The target is a bacterial DUF1330 domain-containing protein, with this sequence: MSESQKMELEALIPETLADAAKRLGGGPVVMINFLRFRDRPLYSDGFEHVKTTSRSAYYEGYASAFQQIATALNISTELIYAGSQLMTLLPKESEVWDDIVIVRYDSFADLCSIIDTPEYALQAEPHREASVVGWRFVATRSVM

We start from this minibinder: NEELRRLLRRVEELMELFPRGSRNHRSLEWLHRKVRGLIELAKEGTPRGERAIRLKARAIRHWVRRFAREAAAAQ

Modelled complex:
Amino acid sequence: MSESQKMELEALIPETLADAAKRLGGGPVVMINFLRFRDRPLYSDGFEHVKTTSRSAYYEGYASAFQQIATALNISTELIYAGSQLMTLLPKESEVWDDIVIVRYDSFADLCSIIDTPEYALQAEPHREASVVGWRFVATRSVM
Amino acid sequence: NEELRRLLRRVEELMELFPRGSRNHRSLEWLHRKVRGLIELAKEGTPRGERAIRLKARAIRHWVRRFAREAAAAQ
């Protein structure tokens, strides 16, 4: 297992999220996702709702299920931006990403509430694990 | 099978321990539907279905244990 994959697994553990929630407090957050997709989706044996490309697994599988959970919990989310990287201009020797997705939440606790559900574990997470091989998940707050 | 039916009863028991309309009750309602679906899938008896049942039941049991701990802590 690559070091990048190990770091992604650690970033999703409940303790990490609980610690972040304490540090970030209340108030809106803007989550920036840097995504690198697997060449082909890699699903666990027996998952039934597989998608045929990593990008479709992410947007049609993961993001769709994530939004359904948010809606069921009456949690507002706002897609700020979703785009495909053309190139990195600086620095020249940098990581290459596929897509950058930016989502606003009314609070970090709202994000944690969506993730800490059986619906997320059973419906959303399998699609993300199947599609994403590299992930930088960055919490920000507007300075303007 | 009998293990899945036992799991369904456990979800039903937990549903009685959380207020209707609460977040936990809604997740248990969802789990209840999923276990019923696994029971129907088990009737088909296919190797693919049996693998899906094992994976999903394992995950459901993990969440049932978490809800059970949460219910006990509220006592």

Every structure here, and every judgment that a mutation raises, lowers or preserves binding, is computed rather than measured.

Our first variant takes the binder's His62 to Arg, and this form is predicted to grip the target less tightly. His62 sits on the binder's third helix and has no steady contact with the target. With arginine there, the complex cannot be modelled with confidence, so the contacts don't explain the loss. The starting design remains the parent sequence, meaning the best design so far, on which each variant is built.

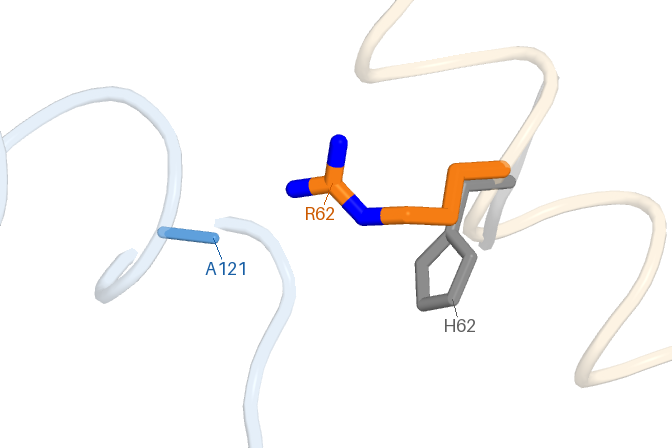
Binder His62 to Arg is shown with target Ala121, with the old side chain in gray, the new one in orange and the target in blue. Throughout, dashed lines are the polar contacts of just the one model drawn; a bond that most other predictions lack is treated as absent in the text.

On the same helix, Arg51 to Gln likely leaves complex formation about as it was. The arginine rests against the target's Asp45, in a loop, whereas the glutamine lies against neighboring Gly46. Elsewhere, the binder's Arg26 gains a hydrogen bond to the backbone of target Ala72. These new contacts may make up for losing a positive charge near an acid. With no clear gain, we keep Arg51.

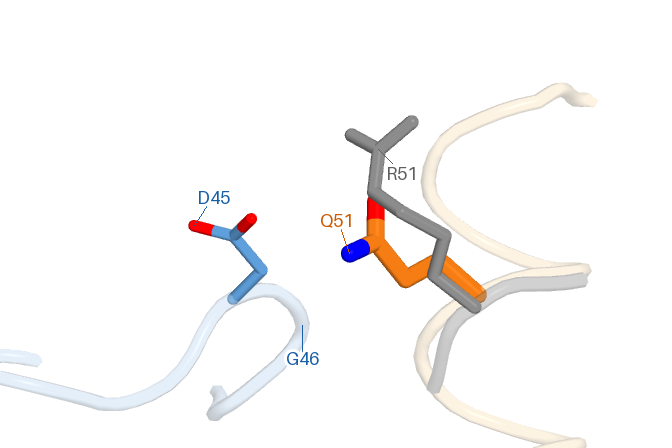
Binder Arg51 to Gln is shown with target Asp45 and Gly46.

Further along that helix, Arg66 to Asn makes for a far worse binder in the predictions. Arg66 forms a salt bridge with the target's Asp116, and the variant has no reliable placement on the target. Asparagine is neutral and much shorter, so it probably lacks both the charge and the reach for this pairing.

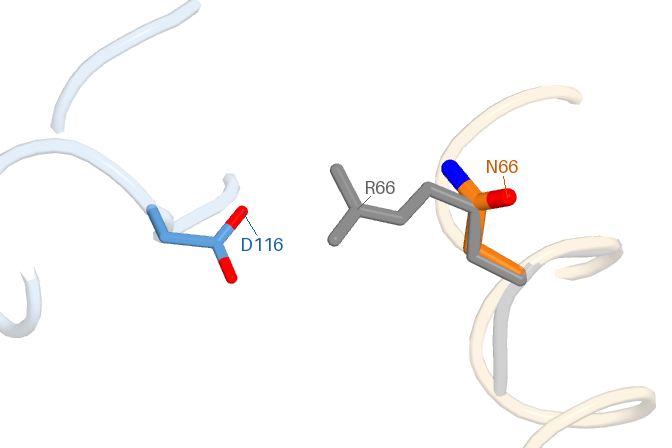
Binder Arg66 to Asn is laid onto the parent's pose, with target Asp116.

As for Trp63 to Phe, also on the third helix, the binder is expected to end up binding far worse. The tryptophan spreads across the target's Asp116, Thr117, Pro118 and Ala121, where a loop runs into a helix. With phenylalanine, the bound arrangement becomes uncertain. An aromatic ring alone is apparently not enough, perhaps because it covers less of this surface than tryptophan's fused rings do.

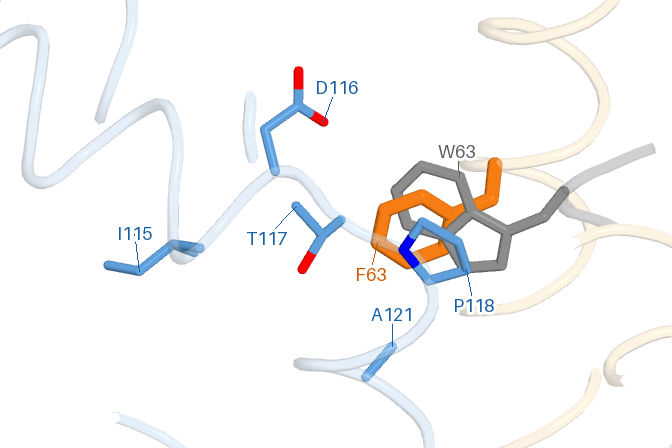
Binder Trp63 to Phe is shown with target Ile115, Asp116, Thr117, Pro118 and Ala121.

Now we cross to the second helix, where the Leu31 to Gly form of the binder is predicted to hold the target far less tightly. Leu31 presses against the target's Pro118, and no convincing complex emerges with glycine in its place. Glycine removes the hydrophobic side chain and also tends to loosen helices, and either effect could be responsible.

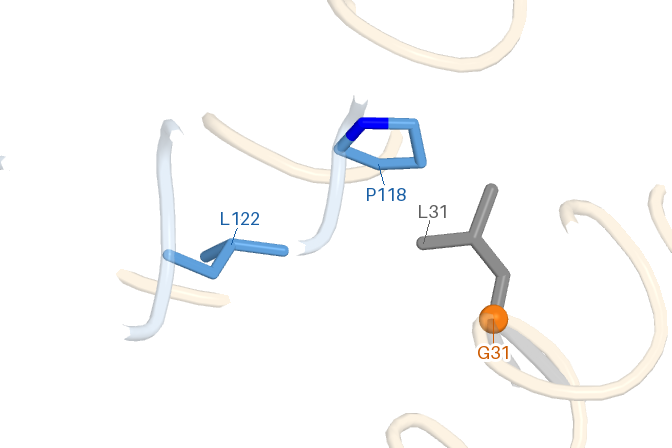
Binder Leu31 to Gly is laid onto the parent's pose, with target Pro118 and Leu122.

Back on the binder's third helix, Trp63 to Tyr is computed to strongly disfavor complex formation. Where tryptophan covers the target's surface around Pro118, the tyrosine variant gives us no dependable contacts to inspect. Tyrosine is aromatic and can donate a hydrogen bond, as tryptophan can, so the result suggests that the size and shape of the ring system matter more here.

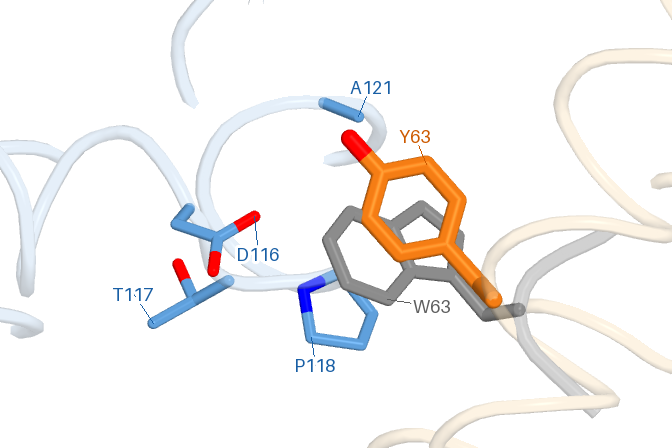
Binder Trp63 to Tyr is shown with target Asp116, Thr117, Pro118 and Ala121.

Against this target, Leu31 to Arg is predicted to make for a much worse binder. Leucine offers the target's Pro118 a compact, nonpolar partner. Arginine brings a long side chain with a charged tip, and we can no longer say how the binder sits. Taken with the glycine result, this suggests that the position needs hydrophobic bulk that fits against the proline ring.

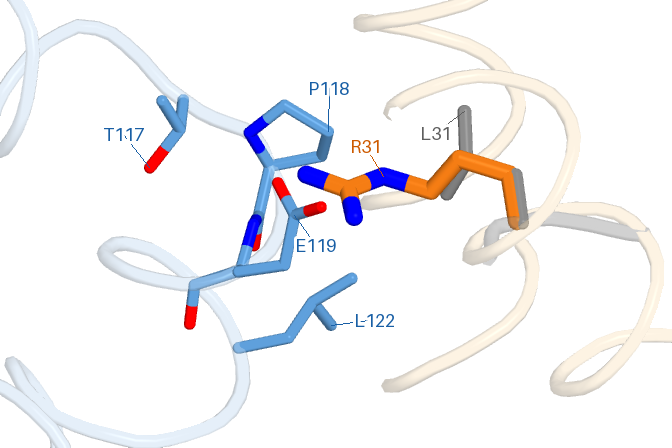
Binder Leu31 to Arg is laid onto the parent's pose, with target Thr117, Pro118, Glu119 and Leu122.

One residue over, with Trp30 to Ala, the binder ends up with far worse predicted binding. Trp30 reaches from the second helix to lie along the target's Pro118, Glu119, Leu122 and Gln123. The alanine variant yields no trustworthy bound structure. Alanine suits a helix well, so the likelier problem is that its methyl group leaves this face of the target's helix uncovered.

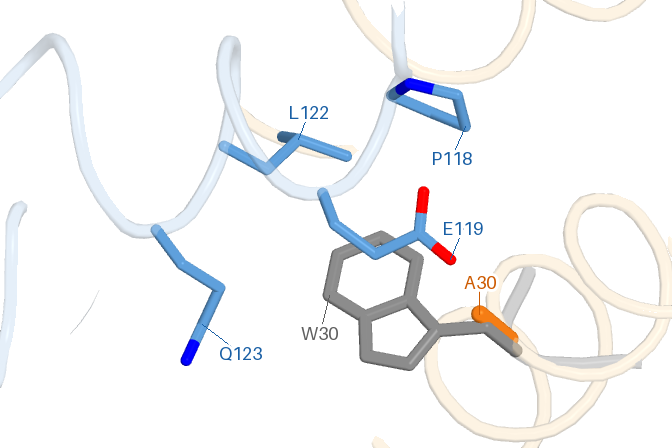
Binder Trp30 to Ala is laid onto the parent's pose, with target Pro118, Glu119, Leu122 and Gln123.

The Trp63 to Leu form of the binder is expected to grip the target much more loosely. Leucine keeps the position hydrophobic, but it puts a small, branched group where a broad, flat ring meets the target's Asp116 through Pro118. The variant's position on the target is unresolved, and we can infer that hydrophobicity alone doesn't satisfy this site.

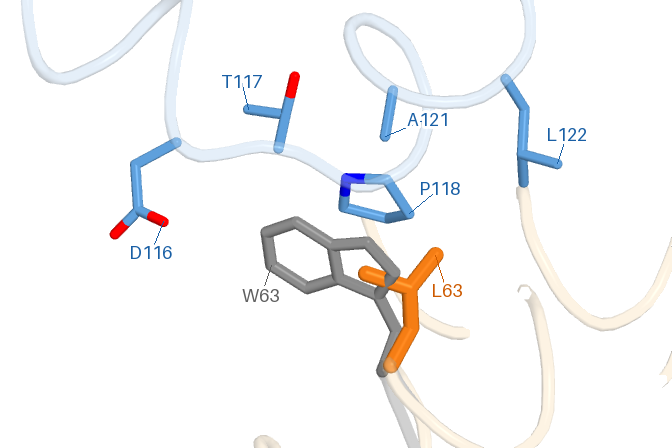
Binder Trp63 to Leu is laid onto the parent's pose, with target Asp116, Thr117, Pro118, Ala121 and Leu122.

At the same binder position, Trp63 to Met likely disfavors complex formation, and by a wide margin. Methionine is flexible and can often adapt to a nonpolar surface, yet here too the modelled complex is unreliable. Like phenylalanine, tyrosine and leucine, it is smaller than tryptophan, and it probably can't reproduce the broad contact across the target's junction of loop and helix. Trp63 stays.

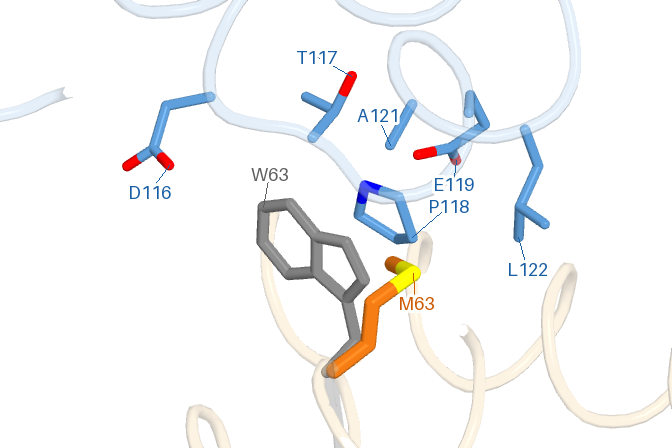
Binder Trp63 to Met is laid onto the parent's pose, with target Asp116 through Glu119, Ala121 and Leu122.

Next, Arg66 to Lys makes for a binder that is predicted to be worse. Lysine keeps the positive charge, but the complex is too uncertain to tell whether the salt bridge to target Asp116 survives. The loss is smaller than with asparagine, which suggests that charge helps and that arginine's longer reach and forked tip add something more. The parent sequence is still the starting design.

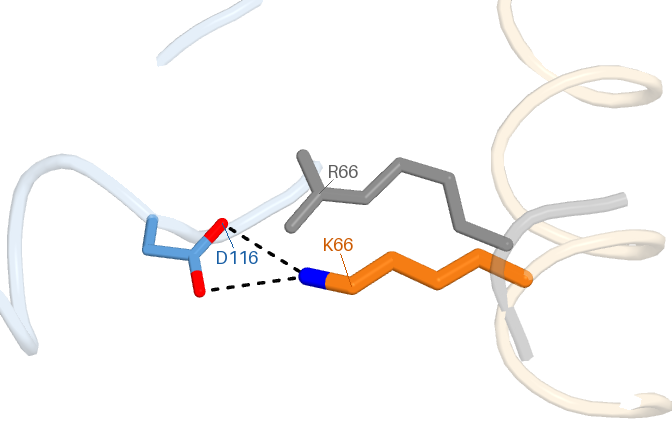
Binder Arg66 to Lys is shown with target Asp116.

As for Trp30 to Phe, the binder is predicted to end up binding far better. Phenylalanine meets the same target residues as tryptophan: Pro118, Glu119, Leu122 and Gln123. Elsewhere, the binder's Arg48 comes to rest against target Asp45, while its Ala59 eases away from target Leu122. The contacts alone don't explain so large a gain. Given the alanine result, one reading is that this site needs a ring, and that the smaller ring lets the helices settle together more comfortably. This variant becomes the parent sequence.

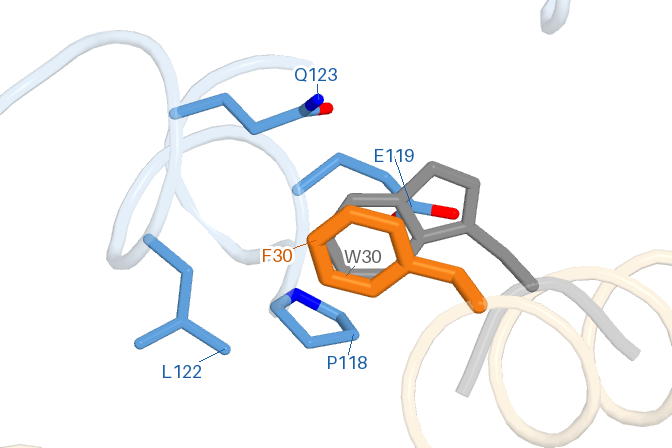
Binder Trp30 to Phe is shown with target Pro118, Glu119, Leu122 and Gln123.

Built on that parent, the Ser27 to Tyr form is computed to grip the target far less tightly. Ser27, on the binder's second helix, touches target Pro118 and hydrogen bonds to Glu119. Tyrosine lies against the target's Thr117, Pro118 and Glu119, but the hydrogen bond is gone. The binder's Phe67 also loses contact with Pro118, although its Lys34 picks up target Gln123. The bulky ring probably disturbs a close fit that suits a small, polar side chain, and we keep the serine.

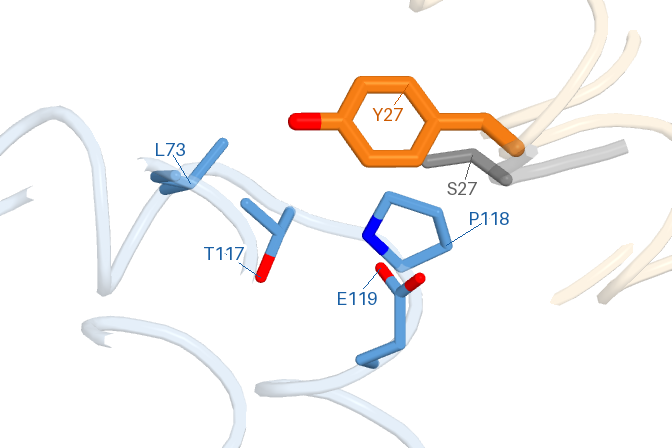
Binder Ser27 to Tyr is shown with target Leu73, Thr117, Pro118 and Glu119.

On the binder's third helix, Ala59 to Lys likely favors complex formation. In the parent sequence, the alanine only grazes the target's Leu122. Lysine lies against that leucine and donates a hydrogen bond to the backbone of target Ala121. Both parts of the side chain seem useful, the hydrocarbon stem for nonpolar contact and the amino tip for reaching a backbone carbonyl. We carry Lys59 forward with Phe30.

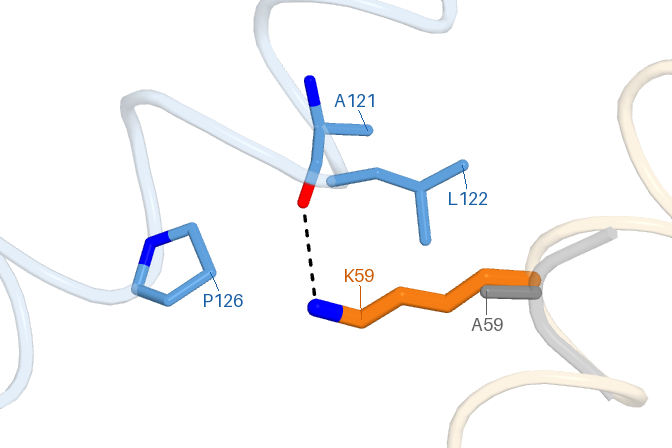
Binder Ala59 to Lys is shown with target Ala121, Leu122 and Pro126.

Arg26 to Asn, on the second helix, is expected to make for an essentially unchanged binder. The arginine only brushes the target's Ala72 and Glu119, and the asparagine has just a glancing contact with Glu119. This looks like a position on the rim of the interface, where length and charge count for little. The parent sequence keeps Arg26.

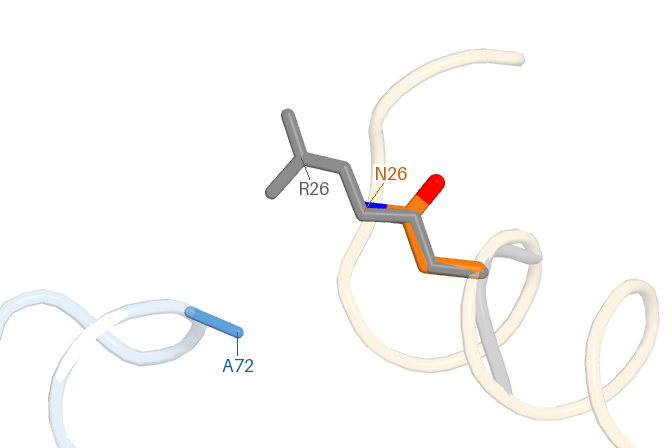
Binder Arg26 to Asn is shown with target Ala72.

With Lys34 to Glu, further along the same helix, the binder ends up with better predicted binding. The lysine skims the target's Leu122 and Gln123, whereas the glutamate settles against Leu122, and the binder's Lys56 now meets that leucine too. Although the charge is reversed, no new salt bridge to the target appears. The benefit may come from closer packing around Leu122, perhaps helped by less repulsion among the binder's many positive side chains. Glu34 joins the parent sequence.

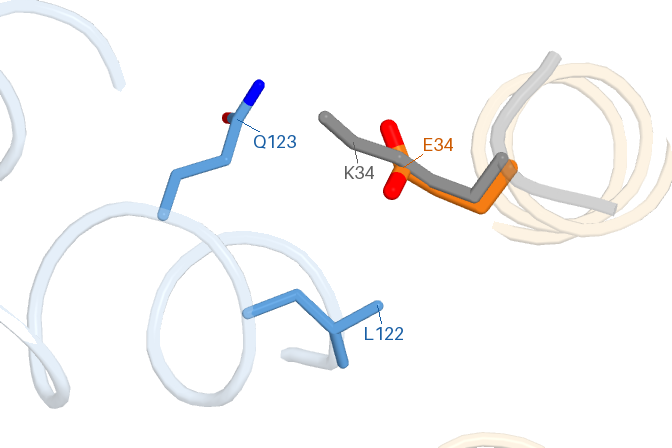
Binder Lys34 to Glu is shown with target Leu122 and Gln123.

The Arg48 to Tyr form of the binder is predicted to grip the target about as tightly as its parent. Arg48, on the third helix, lies against the target's Asp45 and forms a salt bridge with it. Tyrosine gives up that bridge, but it contacts Asp45 and Gly46 and hydrogen bonds to the Gly46 backbone, while the binder's Leu55 also reaches Asp45. This appears to be an even trade, and Arg48 stays.

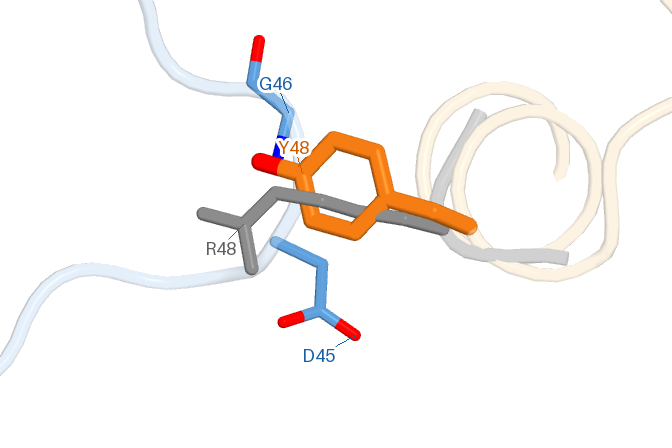
Binder Arg48 to Tyr is shown with target Asp45 and Gly46.

On the binder's second helix, Phe30 to Ile is expected to disfavor complex formation heavily. Phenylalanine spans the target's Pro118, Glu119, Leu122 and Gln123, while isoleucine retains only Glu119. The binder's Arg51 also loses the salt bridge it makes with target Asp45 in the parent, and a new one between binder Lys59 and target Glu125 doesn't rescue the variant. Isoleucine is hydrophobic, but its branched shape probably can't lie along the target's helix as a flat ring does. We keep Phe30.

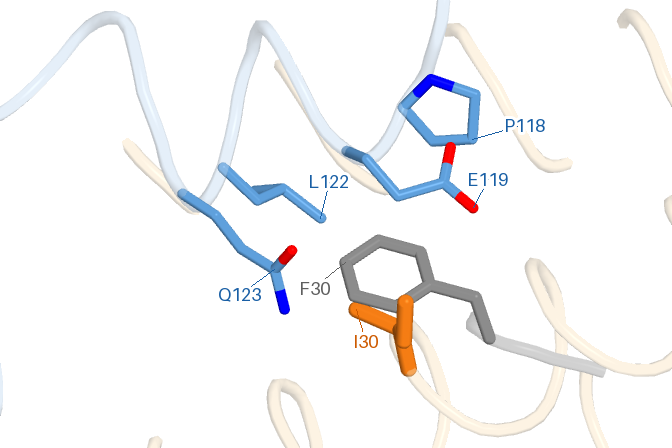
Binder Phe30 to Ile is shown with target Pro118, Glu119, Leu122 and Gln123.

Leu41 to Lys makes for a binder with about the same predicted affinity. Leu41, on the second helix, has no lasting contact with the target, and the lysine adds a salt bridge to the target's Glu48. A salt bridge exposed to water often contributes little, because both charges are already well solvated, and that may be the case here. The mutation is not carried forward.

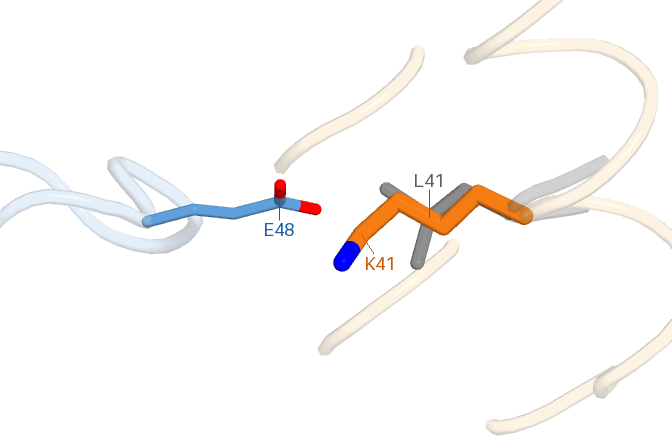
Binder Leu41 to Lys is shown with target Glu48.

The best design of the series therefore combines Trp30 to Phe, Lys34 to Glu and Ala59 to Lys. It is predicted to bind far better than the starting design, and its interface is modelled with confidence.

Here is its sequence: NEELRRLLRRVEELMELFPRGSRNHRSLEFLHREVRGLIELAKEGTPRGERAIRLKARKIRHWVRRFAREAAAAQ

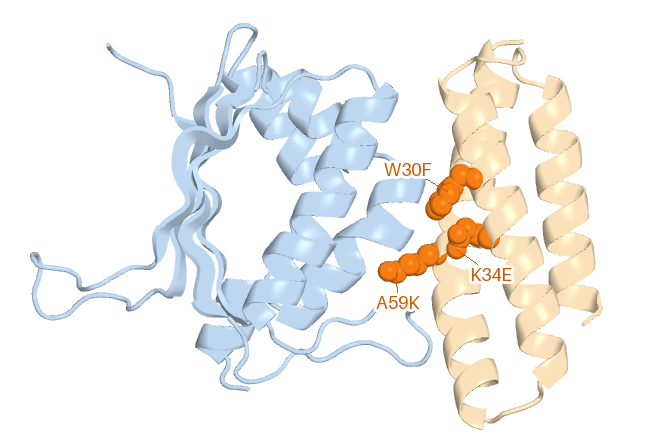
The whole final complex is shown with the target in pale blue, the binder in pale orange and the side chains that differ from the start as orange spheres.

So what does this target want from a binder? Above all, the predictions favor a close fit around the target's stretch from Asp116 to Gln123. On the binder's second helix, that means a small hydrogen-bonding serine at 27 for target Glu119, a phenylalanine at 30 lying along the target's helix, and a nonpolar leucine at 31 against target Pro118. On the third helix, it means the broad ring of Trp63, which joins Phe67 on that same proline, and Arg66 paired with target Asp116.

Around this core, the predictions favor Glu34 and Lys59 on the binder, both reaching the target's Leu122, with the lysine also bonding to the backbone of target Ala121. They are more tolerant at binder positions 26, 41, 48 and 51, where the mutations we've seen alter contacts with little effect on expected binding.

They disfavor a smaller side chain at binder position 63, alanine or isoleucine at 30, glycine or arginine at 31, a bulky tyrosine at 27, and a shorter side chain at 66, even a positive one. Arginine at 62 is also disfavored, for reasons the contacts leave open. In these predictions, the shape that fits each site matters more than sheer size, with tryptophan far ahead of phenylalanine at position 63 and phenylalanine far ahead of tryptophan at position 30.